The target, a peptidase C-terminal archaeal/bacterial domain-containing protein from Bacteroidota: MKSLLHSVLIVSMLVMFANTTQAQCNPEPFTSGCIPKLASGFNFLKSYKIDGQGGAKTKVEYSYVFTKGTQYMINVCATGETTDGIVISLYDSNRNKLVSSKINDQYISAIAYPCNTTGIYYIQYTFDESNQFCGGSALGFKR

The starting design, a 64-residue minibinder: EELYTVEFSPEQMEIFKKYSPSFGKFIEKLNKKGLNKFTKKEAKFLYAFYAILLELYEEDKASQ

The site takes in a target loop around I103 to S109, neighboring strand residues including V99, I111, A112 and P114, and a patch formed by S40, F42, Q71 and K142. The binder sets helix 2 against the loop and runs helix 3 across the strands. All structures and outcomes here are computed predictions, and none has been measured at the bench. Each variant is compared with its parent, the best design up to that point.

The first variant combines E7I and F38Y, and it comes out behind in the prediction. Binder position 7 has no stable contact in either form, while both rings at loop position 38 rest against target I103 and N104. Nearby hydrogen bonds shift: binder K29 and E42 lose theirs to the target backbone, while S22, K33 and L35 gain new ones. That exchange doesn't clearly explain the loss.

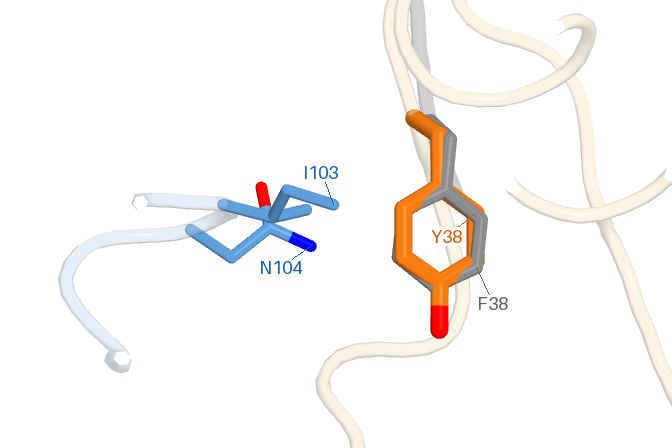
F38Y beside target I103 and N104, with the old side chain in gray, the new one in orange and target residues in blue. Each close-up shows one of several predicted models, with close polar atoms joined by dashes; a bond that most other predictions lack is treated as absent in the text.

F16I with S22E gives a predicted gain and becomes the parent. Binder position 16, in helix 1, stays off the target. In helix 2, serine 22 grazes target I108, S109 and A110, whereas the glutamate grazes target K37 and S109. An acid near that lysine may help, but the contacts are faint and neither substitution can be credited alone.

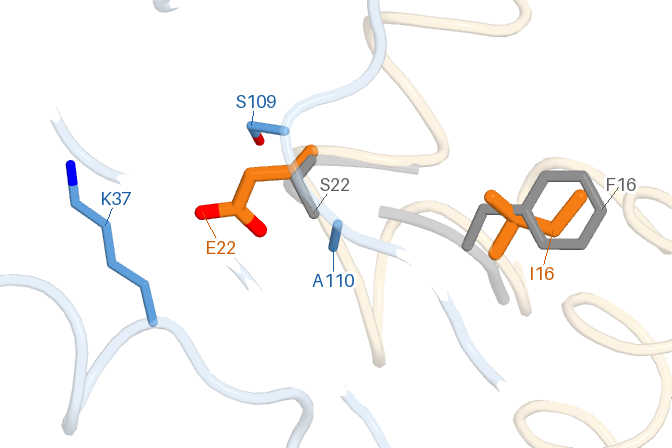
S22E and F16I, shown with target K37, S109 and A110.

E22D, F26Y and F45M together bring a large predicted loss. The variant has no reliable placement, so only the old contacts offer clues. Binder F26 and F45 both press against target I103 and I108, and F45 also reaches V99 and I111. Altering both rings plausibly disrupts this shared hydrophobic cluster.

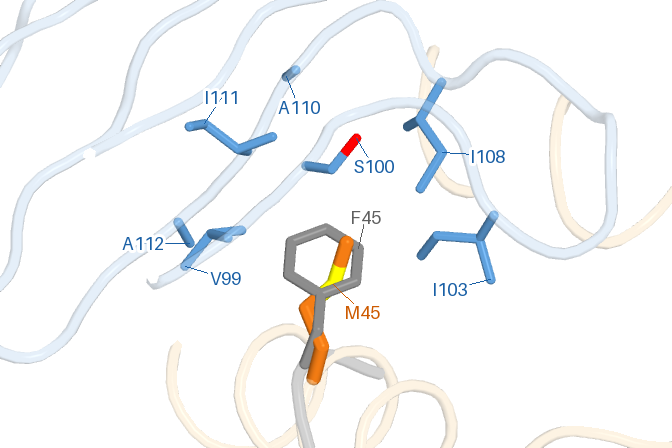
F45M among target V99, I103, I108 and I111.

Pairing E42Q with L56E is computed to be strongly unfavorable, and the binding mode becomes uncertain. In the parent, E42 lies against target I103 and hydrogen-bonds to the N104 backbone, while L56 meets target S40 and K142. The pair removes one charge from helix 3 and adds another farther along, but those contacts don't reveal what causes the loss.

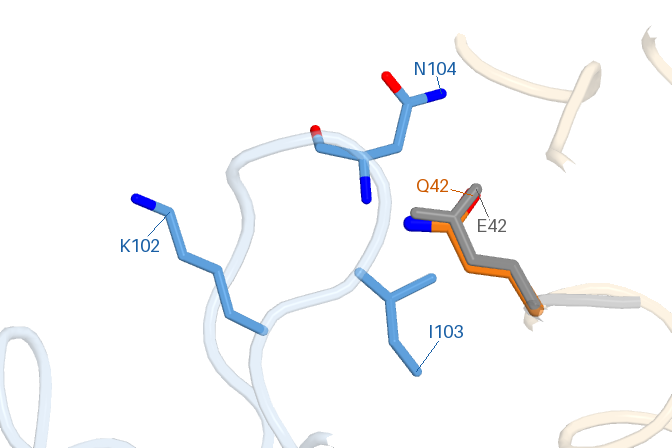
E42Q laid onto the parent's pose, near target K102, I103 and N104.

The combination K41N, E42Q and F49M is predicted to improve binding and is carried forward. N41 preserves a hydrogen bond to the backbone of target K97, and Q42 stays against target I103 but gives up the N104 bond. Where F49 leans on target M73 and A110 to A112, methionine makes only light contact. Elsewhere, binder E22 settles against target I108 and S109 and bonds to the S109 backbone, while Y19 and K29 lose their hydrogen bonds to the target. The gain may reflect this overall reseating.

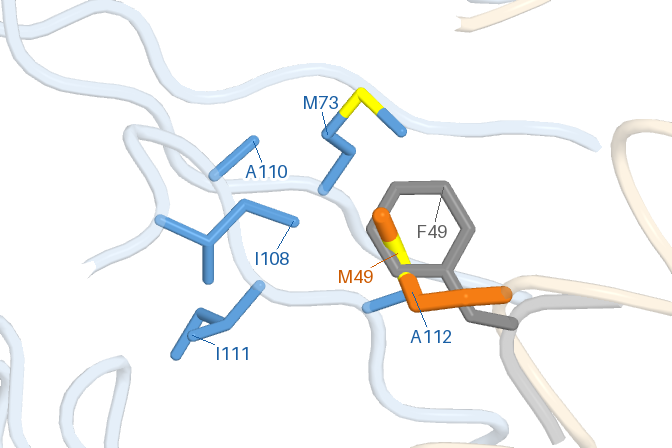
F49M with target M73, I108, A110, I111 and A112.

K29S plus K33Y comes out far behind in the prediction, with no dependable pose. On the parent's helix 2, K29 lies along target Q106 and K33 hydrogen-bonds to the backbone of target N104. Serine probably lacks the reach for the first contact, and a rigid tyrosine may be a poor stand-in for the second.

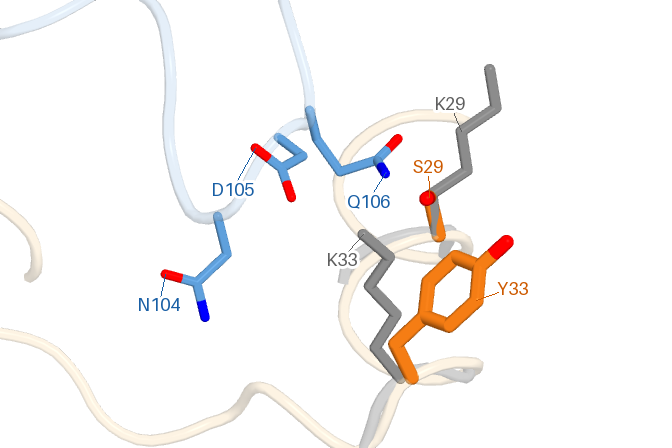
K33Y and K29S laid onto the parent's pose, beside target N104, D105 and Q106.

E22A, Q42E and E55Q are together predicted to impair binding severely, leaving the binder's position unresolved. Alanine cannot supply the side-chain hydrogen bonds that E22 makes to target S109, and glutamine cannot retain the salt bridge from E55 to target K142. A charge also returns beside target I103. Any of these could contribute.

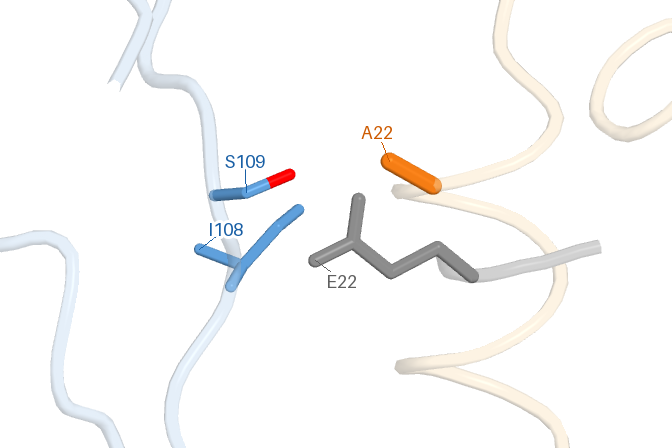
E22A next to target I108 and S109.

F26Y on its own produces a large predicted loss. The parent's phenylalanine nestles among target I103, Q106, Y107 and I108, and with tyrosine the model no longer settles on a complex. Since the only difference is a hydroxyl, the likely reason is that this snug spot lacks either room or a hydrogen-bond partner for it. This substitution could also account for the earlier loss involving F26Y.

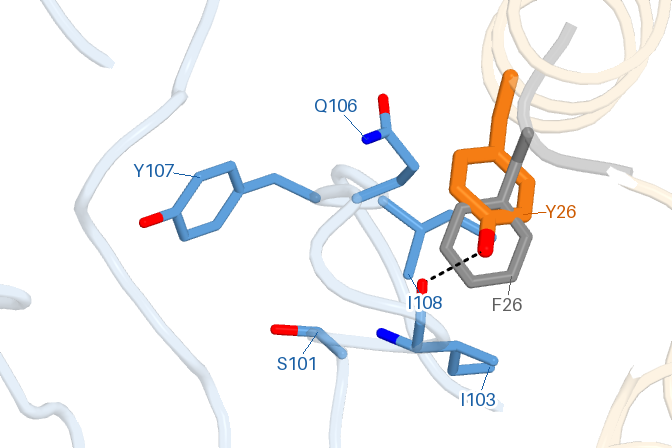
F26Y amid target S101, I103, Q106, Y107 and I108.

L30E, another single substitution, is computed to be highly unfavorable and yields no trustworthy pose. Binder L30 sits one helical turn from F26 and covers target I103 and Q106. Glutamate would put a charge against that isoleucine, probably paying to shed its water with little in return.

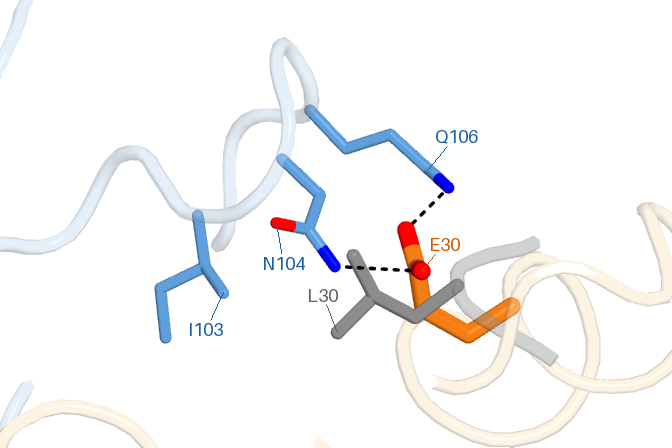
L30E facing target I103, N104 and Q106.

L53Y, in helix 3, comes out ahead in the prediction and is kept. The leucine has no lasting target contact, while the longer tyrosine just reaches target A39. Binder M49 also comes to rest on target I111. The benefit belongs to this substitution, though so light a contact suggests that it may act partly through how the helix sits.

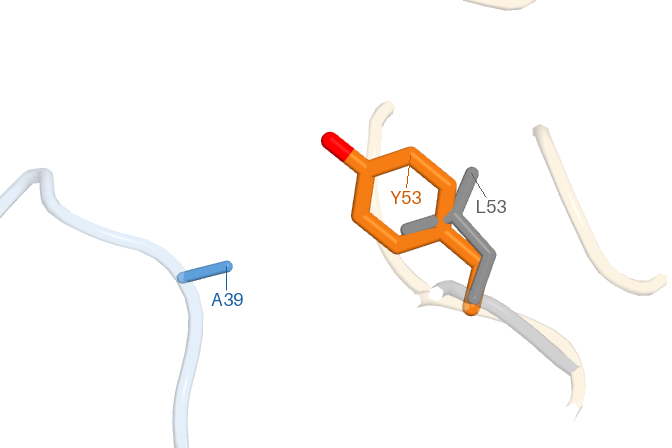
L53Y and target A39.

Shortening the acid with E22D is predicted to impair binding. Aspartate retains the hydrogen bonds to target S109, including the one to its backbone, but loses glutamate's close fit against I108 and S109. With the charge unchanged, the extra methylene appears to matter as a packing surface.

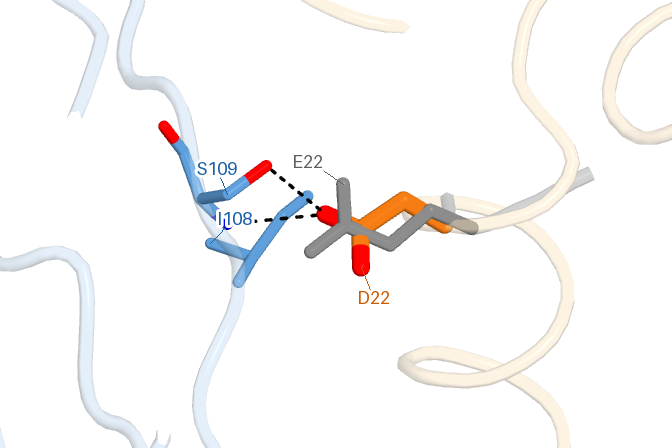
E22D alongside target I108 and S109.

L35I with A48V is computed to be favorable, and both pass into the parent. Binder loop residue 35 stays against target N104. Alanine 48 touches only target P114, whereas valine reaches A112 as well. Meanwhile, binder K33 gains a salt bridge with target D105, and M49 eases away from target I111 and A112. Either the fuller packing at 48 or the new charge pair could be helping.

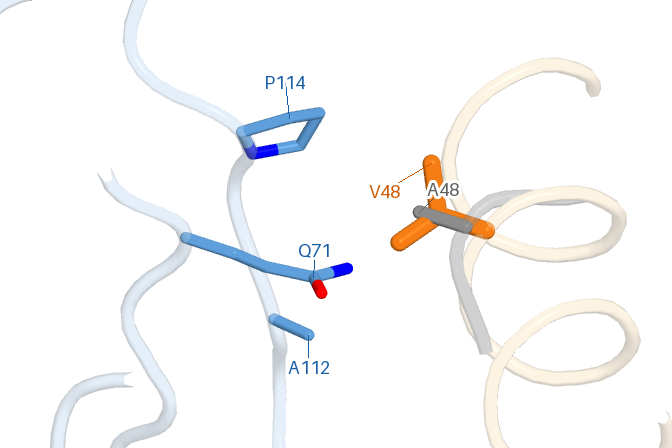
A48V near target Q71, A112 and P114.

K25R, F38Y and L56E together make a predicted gain and are adopted. The contacts don't explain it: binder position 25 remains off the target, 38 stays on target I103, and 56 stays on target S40. Both F38Y and L56E appear in earlier losing variants, which shows why a combined result shouldn't be read as a verdict on each member.

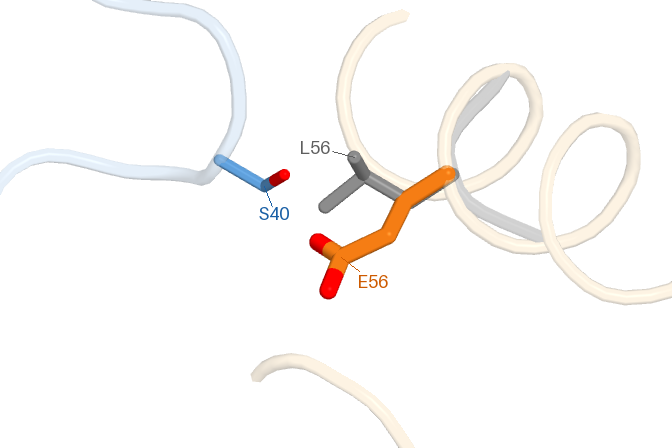
L56E beside target S40.

With F23D, K29R and K33I, the variant falls far behind in the prediction and cannot be placed with confidence. Aspartate puts a charge where binder F23 covers target I108, and isoleucine cannot form K33's salt bridge to target D105. Both look more disruptive than arginine beside target Q106, although the effects aren't separated.

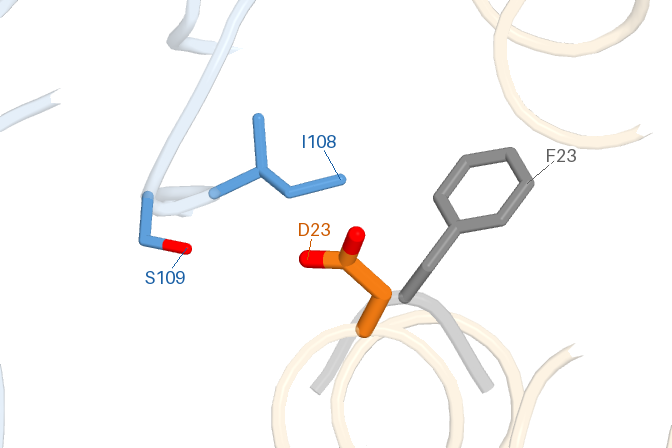
F23D with target I108 and S109.

The set F26Y, K33Y and M49W is predicted to impair binding sharply, again without a credible pose. F26Y is already costly by itself in an earlier parent and may be enough here. The variant also removes the charge paired with target D105 and adds a bulky ring near target A110 to A112, but it says little about either change individually.

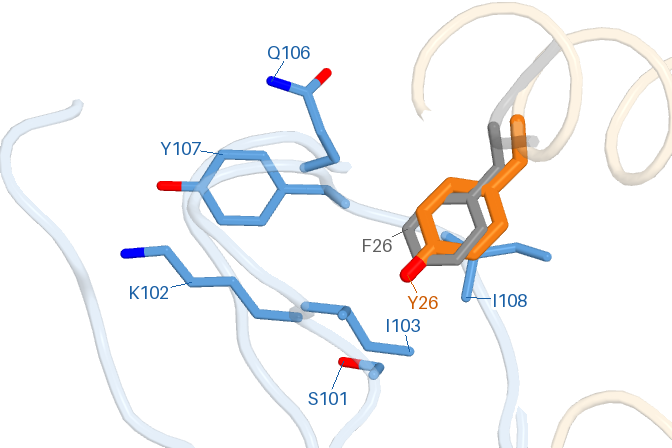
F26Y and the target loop, including I103, Q106, Y107 and I108.

E22I with Y38V amounts to a large predicted loss. Isoleucine still fits against target I108 and S109 but makes no hydrogen bonds, the reverse of the aspartate case. The smaller V38 only skims target I103 and N104. Binder L30 also loses target I103, and K33 loses its salt bridge. New backbone hydrogen bonds from binder I35 and K37 to target N104 apparently don't compensate.

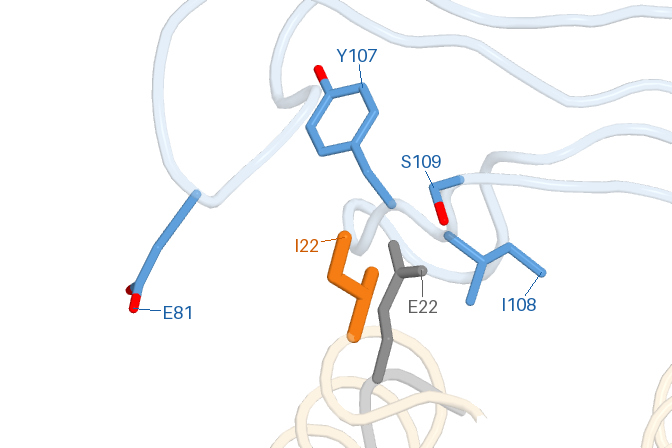
E22I with target E81, Y107, I108 and S109.

Introducing the aromatics K33F and I35Y is computed to be unfavorable. Tyrosine 35 maintains the contact with target N104, but phenylalanine 33 trades the packing and salt bridge at target D105 for a glancing touch on Q106. The missing charge pair is the likeliest cause.

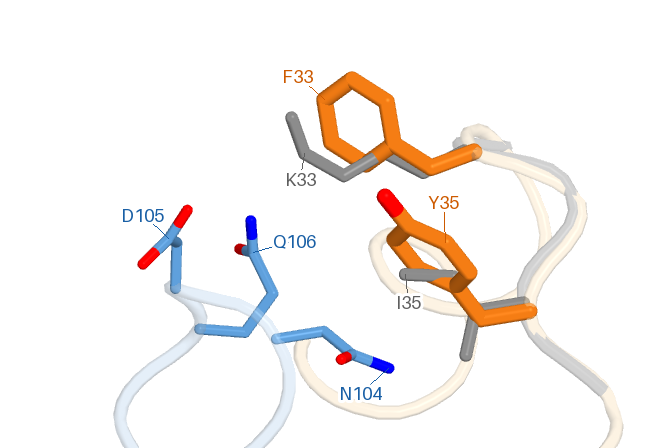
K33F and I35Y by target N104, D105 and Q106.

V48A with E55A comes out about level in the prediction, so the parent stays. Alanine 48 keeps target P114 and lets go of A112, while binder M49 moves onto target I111 and A112, perhaps making up the difference. Alanine 55 forfeits the salt bridge to target K142, which suggests that this charge pair is dispensable, at least in this combination.

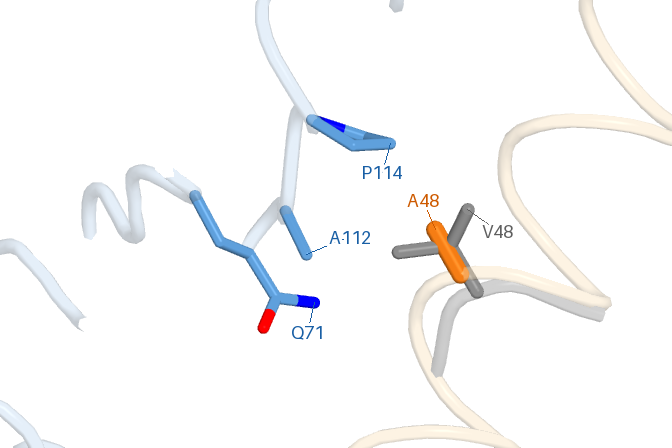
V48A opposite target Q71, A112 and P114.

E22T and L30Q together give a predicted loss. Threonine holds on to target S109, hydrogen bonds included, but no longer covers I108. Glutamine 30 swaps leucine's packing against target I103 and Q106 for a hydrogen bond to N104. Binder F26 also loses target Y107, and K33 loses target D105. Binder M49 and I52 gain contacts on the strands, but the looser hold on the loop seems to outweigh them.

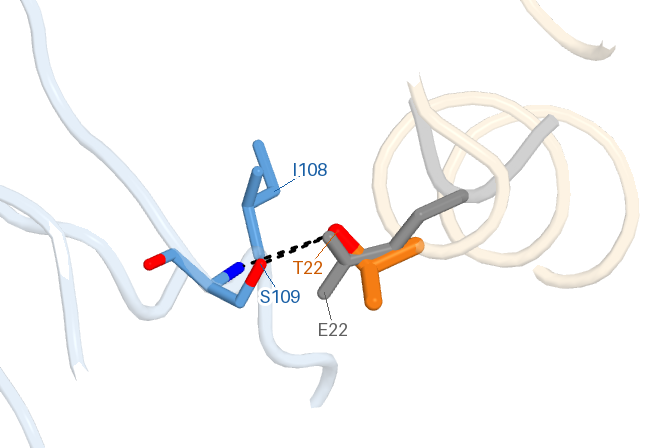
E22T against target I108 and S109.

The best design overall is the variant that adds K25R, F38Y and L56E, having inherited F16I, S22E, L35I, K41N, E42Q, A48V, F49M and L53Y. It comes out far ahead of the start in the prediction, with a confidently modelled interface.

Its sequence: EELYTVEFSPEQMEIIKKYSPEFGRFIEKLNKKGINKYTKNQAKFLYVMYAIYLEEYEEDKASQ

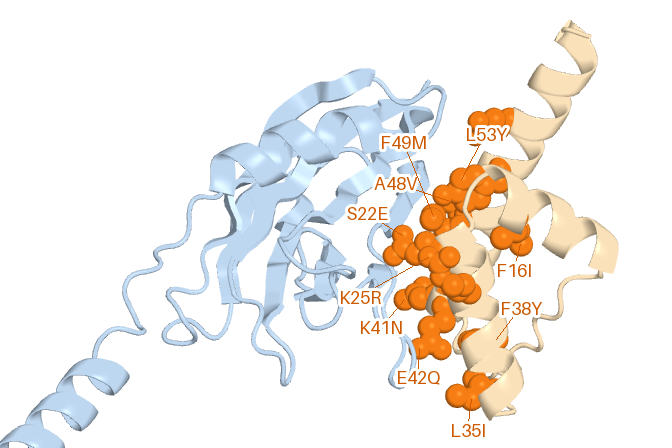
The final complex, with the target in pale blue, the binder in pale orange and side chains that differ from the start as orange spheres.

Against this target, the predictions chiefly favor a hydrophobic cover over target I103 and I108, supplied by binder F23, F26, L30, Y38, F45 and L46. The clearest evidence is for phenylalanine at 26 and leucine at 30, since the others are never changed alone. Around that cover, they favor side chains that both pack and make polar contacts: glutamate at 22 for target I108 and S109, and probably lysine at 33 for target D105.

Along helix 3, the favored design has N41 bonding to the backbone of target K97, V48 on target A112 and P114, I52 on target F42 and Q71, and tyrosine at 53 near target A39. Binder positions 48, 55 and 56 appear to allow more than one kind of side chain. The changes the predictions argue against lie mostly along the target loop: a hydroxyl on the ring at 26, a charge at 30 or probably at 23, and any replacement at 22 that gives up either the packing or the hydrogen bonds.